Substitutions in a minibinder against a bacterial DUF5615 domain-containing protein

Target sequence: MQFLLDSCISSFAVRDLRSANYNALWIPEGGEDPGDEVIMRRALDENLILVTADKDFGELIFIYNKPHPAIIRLVDIPAKDQGKILLRLIEKHKDILEKKVIITVDRYRVRIRINE

Starting binder sequence: QRRQRRFRYRGREFVLVQERDANGRDEFAVVAADSPWARARTIEYGLDGRPVDPPAPDPPDGADWSFFRTPAAALAHLERVLA

Computed backbone of the complex, before any changes:
């Protein structure tokens, strides 16, 4: 499985994923941020798991019913903790992440939305 | 526990979904009616991997992109997005 990390995700998380031998693409390494709809389309077309802290993808998915990748959203997670949390989620939910699930993590809980 | 009501707004069909959060409180979302997310389920647990206990603070509005404390707030969000 491969990951696309949005510009709001810390370089610490990128380093942590790559050090654990995951293929992690990071939007800032590719130049200017192309915007949410382009990012979501790329992740879908290239079969990447989107990691973001942005709150704007929800309206594309839930109101506009746009096709989307599997997504992990981090909310108010300190930059240095993002990678540790991601690695734990990946290990625990490897099979679920092959589906188009949405995982939201804040400082208190993990919420996993599964469409079956 | 999970309820939903279909409705039309500006020529499009939506579902108002009512669920309970980990604290046992009602939460509400508006989802496009043809979306698979109209039938989605939510699993929730604490960062330590255990059930959320004692009750955690309410998530911030929009924490998982679509759930609100009241039906009015969920509908207001739809109105803002489609305005």
């Amino acid at each position: 499985m491969q990951f696309l990390l949005d510009s709001c995700i810390s370089s610490f998380a990128v380093r942590d994923l790559r050090s654990a031998n995951y293929n992690a693409l990071w939007i800032p390494e590719g130049g200017e941020d192309p915007g949410d709809e382009v990012i979501m389309r790329r992740a879908l077309d290239e079969n990447l798991i989107l990691v973001t802290a942005d709150k704007d993808f929800g309206e594309l998915i839930f109101i506009y019913n746009k096709p989307h990748p599997a997504i992990i959203r981090l909310v108010d997670i300190p930059a240095k903790d993002q990678g540790k949390i991601l690695l734990r989620l990946i290990e625990k939910h490897k099979d679920i992440l092959e589906k188009k699930v949405i995982i939201t993590v804040d400082r208190y809980r993990v919420r996993i939305r599964i469409n079956e | 526990q999970r309820r939903q009501r279909r409705f039309r707004y500006r020529g499009r069909e939506f579902v108002l979904v009512q669920e309970r959060d980990a604290n046992g409180r009602d939460e509400f979302a508006v989802v496009a009616a043809d979306s698979p997310w109209a039938r989605a389920r939510t699993i929730e647990y604490g960062l330590d991997g255990r059930p959320v206990d004692p009750p955690a603070p309410d998530p911030p509005d929009g924490a998982d992109w679509s759930f609100f404390r009241t039906p009015a707030a969920a509908l207001a969000h739809l109105e803002r997005v489609l305005a």

All structures and outcomes described here are model-based predictions, and none has been measured experimentally.

1. L47I and G62D alter binder loops, where Leu47 lies against target Arg107, Tyr108 and Arg109, and the Gly62 backbone hydrogen-bonds to target Arg73. If we introduce both, predicted binding holds steady, and the starting design remains the best design so far. Ile47 loses Arg109, but both positions keep their backbone hydrogen bonds, which may explain the tolerance.

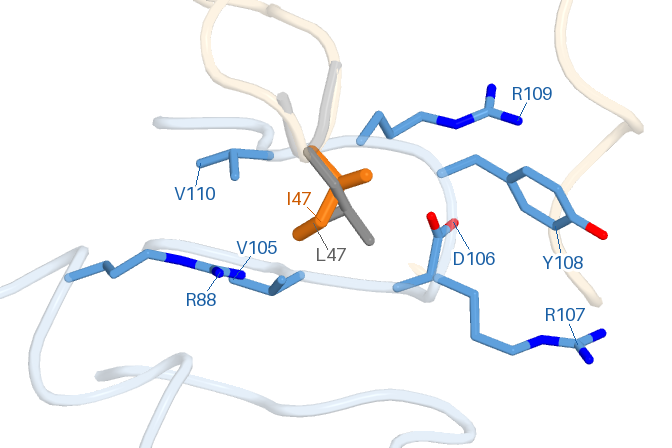
L47I near target Arg107, Tyr108 and Arg109, with the old side chain gray, the new one orange and target residues blue. Only one of the repeated predictions is pictured each time, with dashes for its possible hydrogen bonds; the description keeps to bonds found in a majority of the models.

2. E27V replaces a binder strand glutamate salt-bridged to target Arg111, and F67Y adds a hydroxyl to a loop ring touching target Arg113. The variant brings no predicted gain or loss and is set aside. Val27 makes no lasting contact, while Tyr67 reaches both arginines, perhaps offsetting the lost bridge.

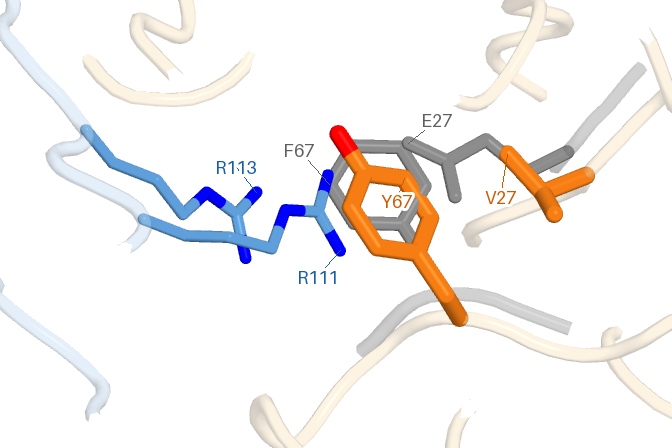
F67Y and E27V with target Arg111 and Arg113.

3. D34N and P36A change a binder loop in which Asp34 hydrogen-bonds to target Asn65 and Pro36 touches target Asn115. Relative to the best design so far, the modelled interaction is neither stronger nor weaker, and neither substitution is kept. Both contacts persist, suggesting that they need neither the charge nor the proline ring.

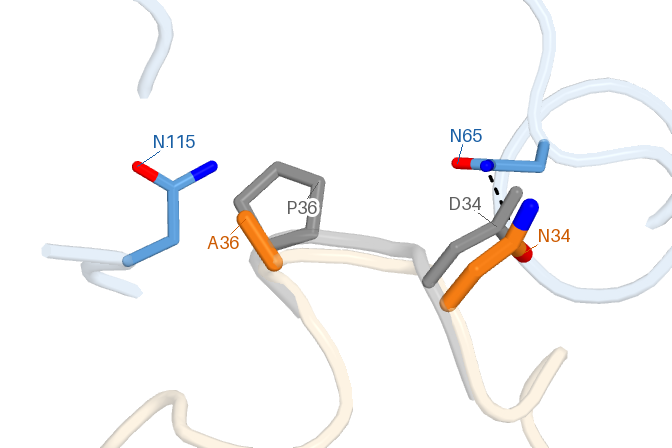
P36A and D34N with target Asn65 and Asn115.

4. W65G removes a binder loop tryptophan lodged among target residues including Lys55, Phe57, Phe62, Arg73 and Ile102. V81L enlarges a helix residue touching target Glu59, Ile63 and Tyr64. With both introduced, expected binding stays level, and the variant is not adopted. Gly65 only grazes the target, but new contacts from binder Val30 to target Ile63 and binder His77 to target Glu59 may compensate.

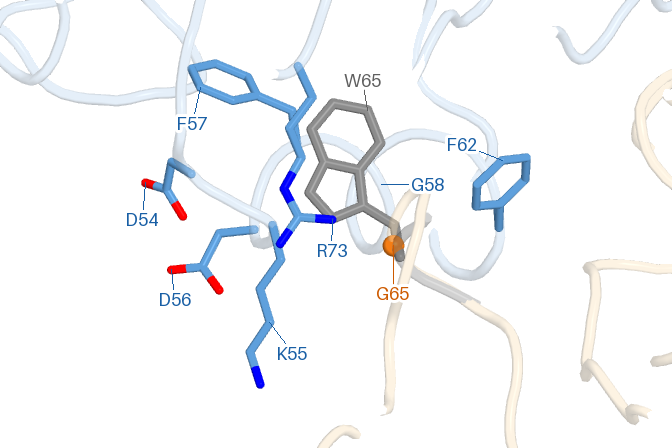
W65G near target Lys55, Phe57, Phe62 and Arg73.

5. A63D, W65A and F67I change the binder alanine whose backbone bonds to target Arg73, the same tryptophan, and the phenylalanine against target Arg113. The variant offers no computed advantage or penalty and is left behind. Asp63 adds a salt bridge to Arg73 and Ala65 still touches target Phe62, possibly balancing the loss of the large ring.

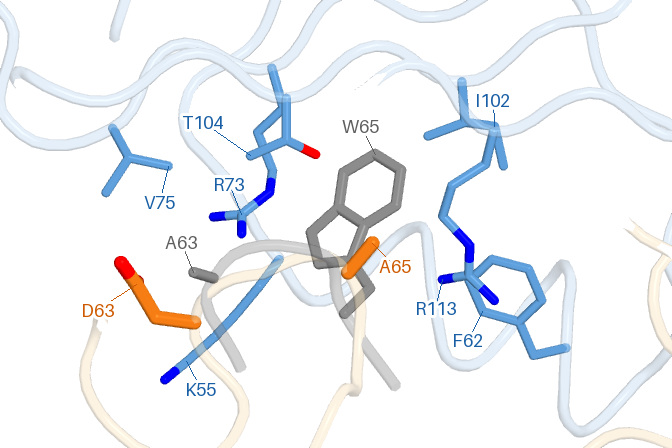
W65A and A63D near target Phe62, Arg73 and Arg113.

6. R41L replaces a binder strand arginine that pairs with the backbone of target Ile114 and salt-bridges target Glu116, while D58Y changes a loop residue grazing target Arg109. Together they leave the predicted interaction about as strong and are not retained. Leu41 loses the bridge but keeps the backbone bond, so the charge seems dispensable.

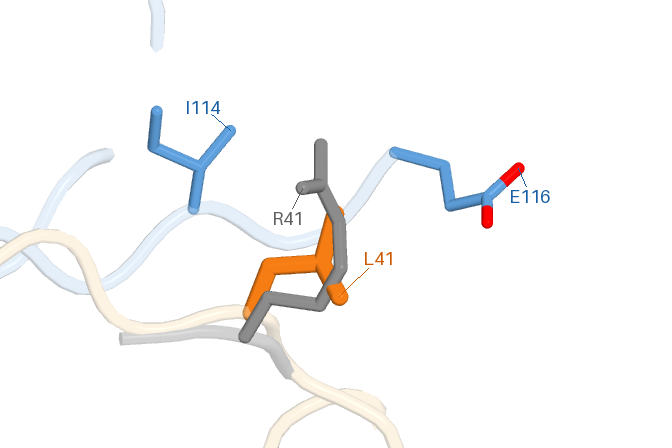
R41L with target Ile114 and Glu116.

7. W65G and V81L, at the binder sites facing target Phe62 and Ile63, now come with F67R, beside target Arg113. If we introduce all three, modelled binding is steady, and the starting design stands. Arg67 brings like charges together, but binder Asp64 gains a salt bridge to Arg113 that may ease the repulsion.

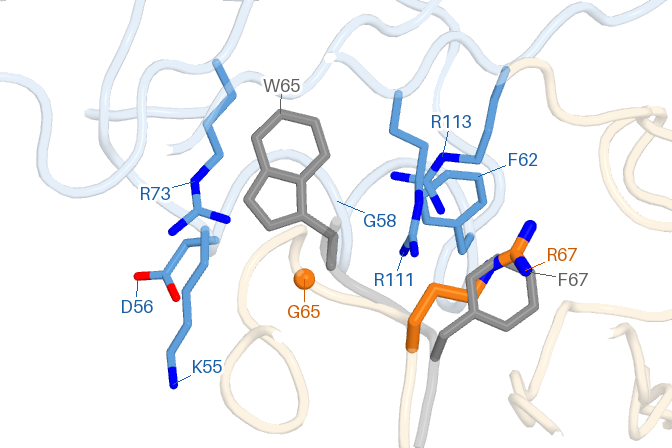
W65G and F67R near target Phe62, Arg73 and Arg113.

8. P36N and R41K replace the binder proline on target Asn115 and the arginine bridging to target Glu116. The variant shows no predicted gain or loss and is passed over. Asn36 still touches Asn115, and Lys41 keeps only the backbone bond to target Ile114, again suggesting that strand pairing matters more here than the bridge.

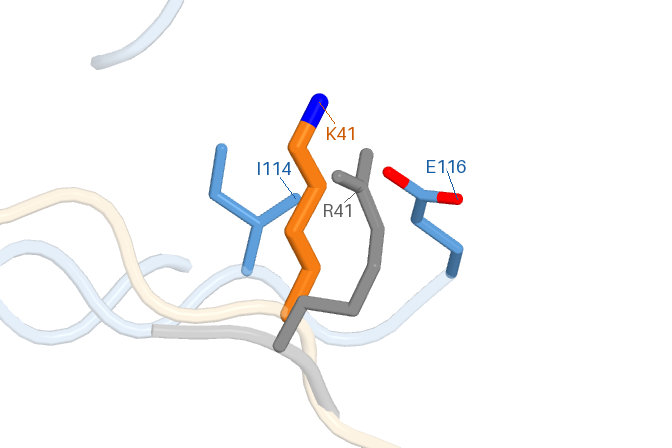
R41K with target Ile114 and Glu116.

9. A40E and L47D add acids to binder loops, where Ala40 skims target Ile114 and Asn115, and Leu47 rests on the target's Arg107–Arg109 stretch. Relative to the best design so far, the predicted interaction is weaker, and both are rejected. Asp47 abandons that stretch for a backbone bond to target Lys92, and binder Tyr45 loses its hydrogen bond to target His93. A carboxylate probably substitutes poorly for leucine's nonpolar packing, although A40E may share the blame.

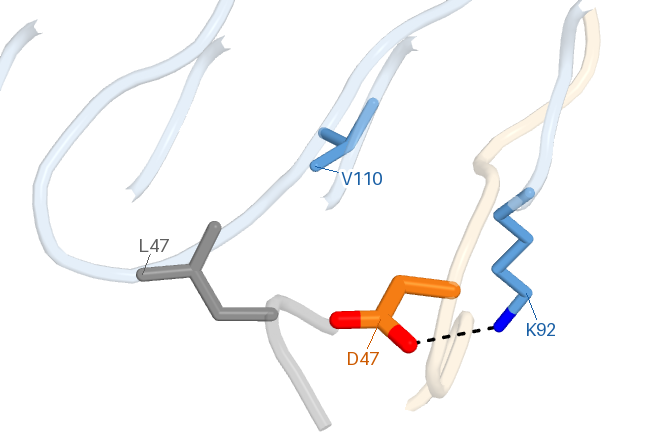
L47D near target Lys92 and Val110, with the old binder laid onto the new pose.

10. L47I and A56K alter binder loop residues touching target Tyr108, and L82W enlarges a helix residue against target Ile63 and Tyr64. With these in place, computed binding is about unchanged, and none is carried forward. Those contacts all survive and the Lys56 backbone bonds to target Arg109, so these sites appear to accommodate other shapes.

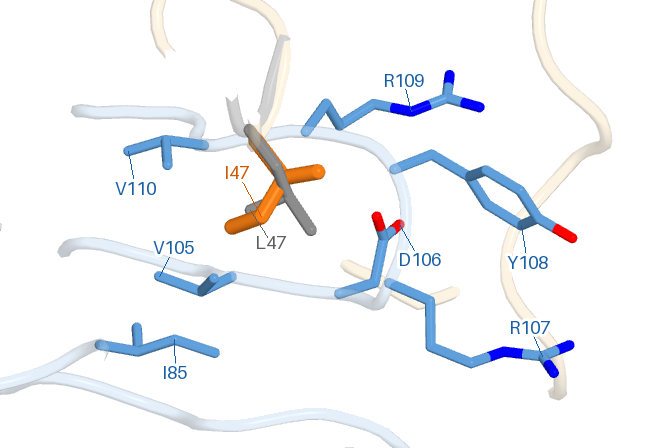
L47I near target Arg107, Tyr108 and Arg109.

11. L47V, D58N and F67T change the binder leucine on target Arg107–Arg109, the aspartate skimming Arg109 and the phenylalanine on target Arg113. The variant is predicted to bind neither better nor worse and is not kept. Val47 preserves the leucine's contacts, suggesting that a smaller aliphatic group suffices, while Thr67 only brushes the target.

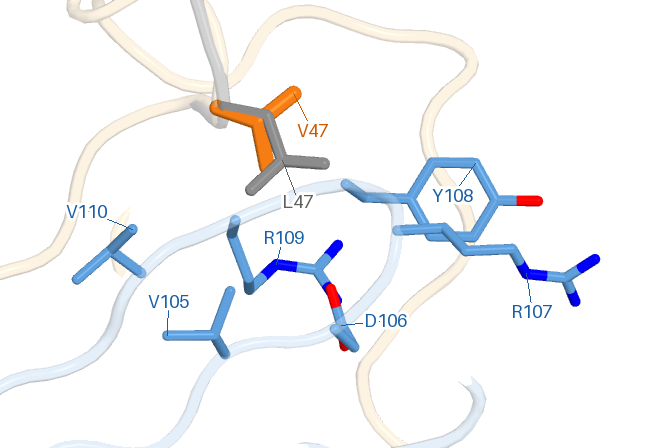
L47V near target Arg107, Tyr108 and Arg109.

12. W65I replaces the binder tryptophan spanning target Lys55, Phe62, Arg73 and their neighbours, and S66G removes a serine that touches Phe62 and hydrogen-bonds to target Arg113. The pair makes the modelled interaction stronger, giving a new best design so far. Ile65 contacts just Lys55 and Arg73, and Gly66 hardly meets the target. However, binder Glu19 and Glu27 gain salt bridges to Arg113, and binder Ala29 settles against Phe62. A slimmer loop may let the binder's sheet engage, though neither substitution can be credited alone.

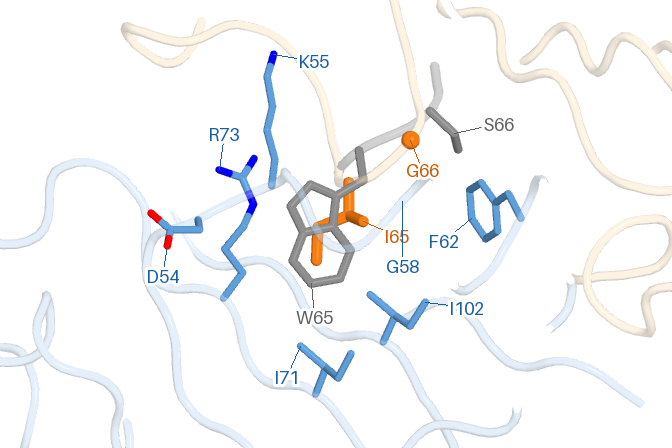
W65I and S66G near target Lys55, Phe62 and Arg73.

13. E27A and D64E alter binder acids that each now bridge target Arg111 and Arg113, while W37Y changes a loop tryptophan nestled among target Phe62, His68, Val101, Ile114 and others. If we introduce these, predicted binding is looser, and the variant is discarded. Glu64 keeps both bridges, Ala27 has neither, and Tyr37 no longer reaches Val101 or Ile114. Glu27 was expendable in variant 2 but may matter more once it also engages Arg113, although its effect is not isolated.

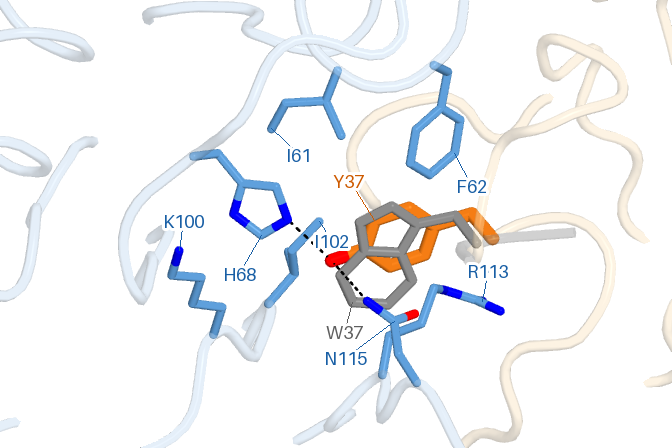
W37Y near target Phe62, His68, Ile102 and Asn115.

14. T42S trims a binder strand threonine hydrogen-bonded to target Arg113, while P55N and D58A change loop residues lacking stable target contacts. The variant is a keeper: it is predicted to bind better and becomes the best design so far. Ser42 lies against Arg113, Asn55 makes no lasting contact, and Ala58 grazes target Arg109. Binder Pro59 regains Arg109, and binder Ile65 reaches target Ile102. The loop may sit more favorably, but other contacts are lost, and the cause remains unclear.

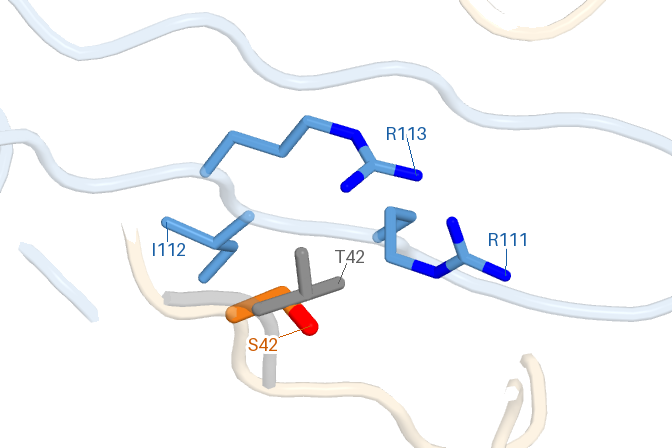
T42S with target Arg111, Ile112 and Arg113.

15. G46F adds a ring to a binder strand glycine skimming target Tyr108 and Arg109, and V52E replaces a loop valine resting on Arg109. Relative to the best design so far, the computed interaction is far weaker, and both are rejected. Phe46 now touches Arg109, whereas Glu52 holds no contact despite its complementary charge. The ring may crowd this corner, or the valine's packing may be missed, but the contacts do not explain so large a drop.

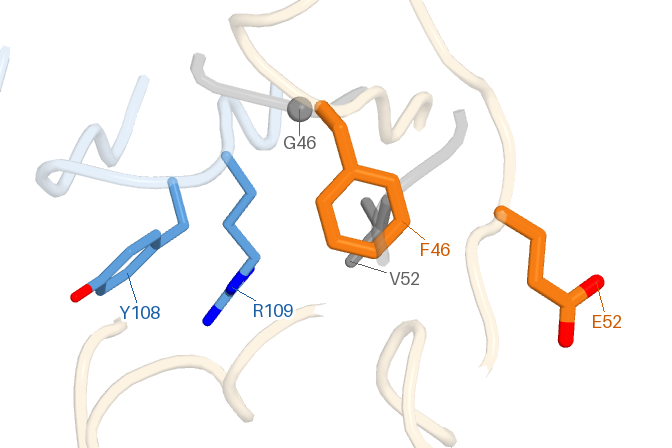
G46F and V52E with target Tyr108 and Arg109.

16. W37S removes the binder tryptophan set among target Phe62, His68, Ile102 and their neighbours, and A63Q extends the alanine whose backbone bonds to target Arg73. With both introduced, expected binding holds steady, and neither is adopted. Ser37 retains only Phe62, while Gln63 adds contact with target Val75 and a hydrogen bond to target Asp106, which may make up the difference.

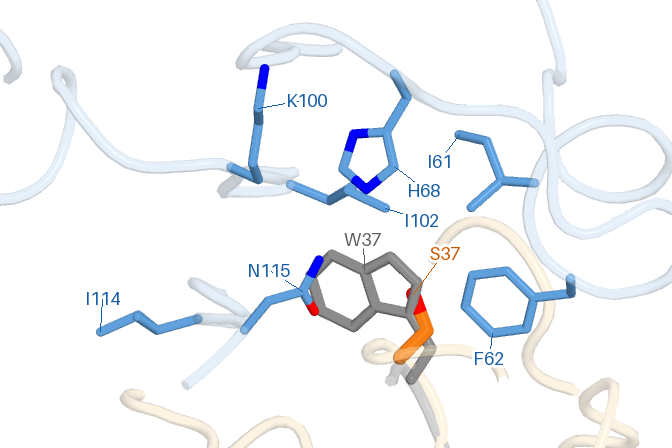
W37S near target Phe62, His68 and Ile102.

17. A29T changes the binder strand alanine on target Phe62, while S42T and G66S restore the starting residues at sites touching target Arg113 and grazing Phe62, respectively. The variant is predicted to bind worse and is dropped. Thr29 leaves Phe62, Thr42 makes only glancing contacts, and Ser66 again hydrogen-bonds to Arg113, which loses its bridges to binder Glu19 and Glu27. This mirrors variant 12 and suggests that the serine competes for the arginine, though the other substitutions may contribute.

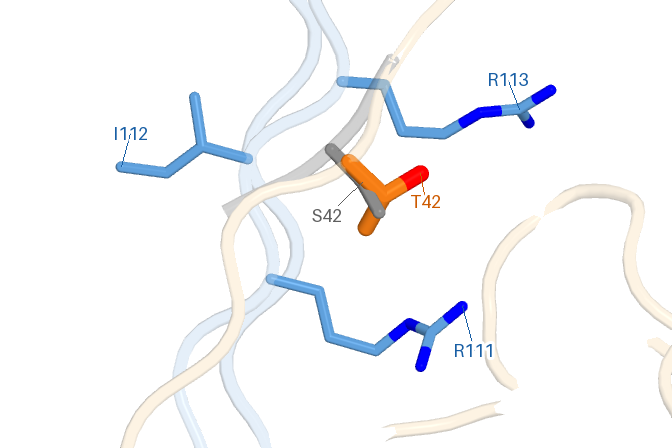
S42T with target Arg111, Ile112 and Arg113.

The best design overall is variant 14, carrying T42S, P55N, D58A, W65I and S66G. It is predicted to bind far better than the starting design, and its interface is modelled with confidence.

Final binder sequence: QRRQRRFRYRGREFVLVQERDANGRDEFAVVAADSPWARARSIEYGLDGRPVDPNAPAPPDGADIGFFRTPAAALAHLERVLA

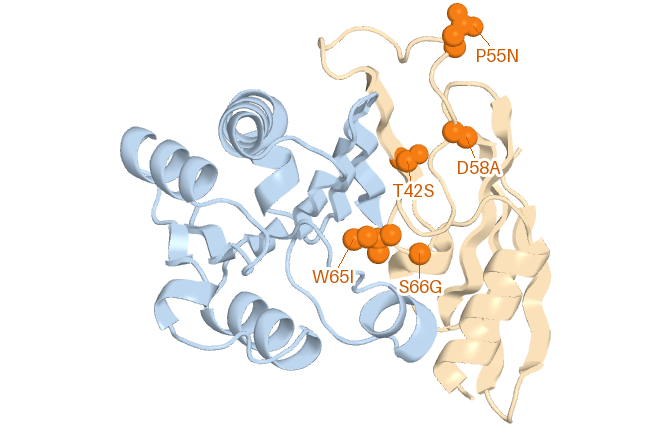
The final complex, with the target pale blue, the binder pale orange and side chains that differ from the start as orange spheres.

Against this target, the predictions favor a binder strand whose positions 41, 43 and 45 pair with the backbone of target Ile114, Ile112 and Val110. Acids at binder positions 19, 27, 44 and 64 complement the basic row of target Arg109, Arg111 and Arg113. Nonpolar side chains at binder positions 29–31, 78, 81 and 82 cover the target's Phe62–Tyr64 patch.

The favored combination also has Ile65 and Gly66 in the binder's loop, Ser42 together with Asn55 and Ala58, and an aliphatic residue at 47. Tryptophans at binder positions 37 and 65 make broad contact, yet each can be replaced alongside other substitutions without predicted loss. The binder changes to avoid, all inferred from combined substitutions, are bulk at 46 together with an acid at 52, acids at 40 and 47 together, and those that separate Glu19 or Glu27 from target Arg113.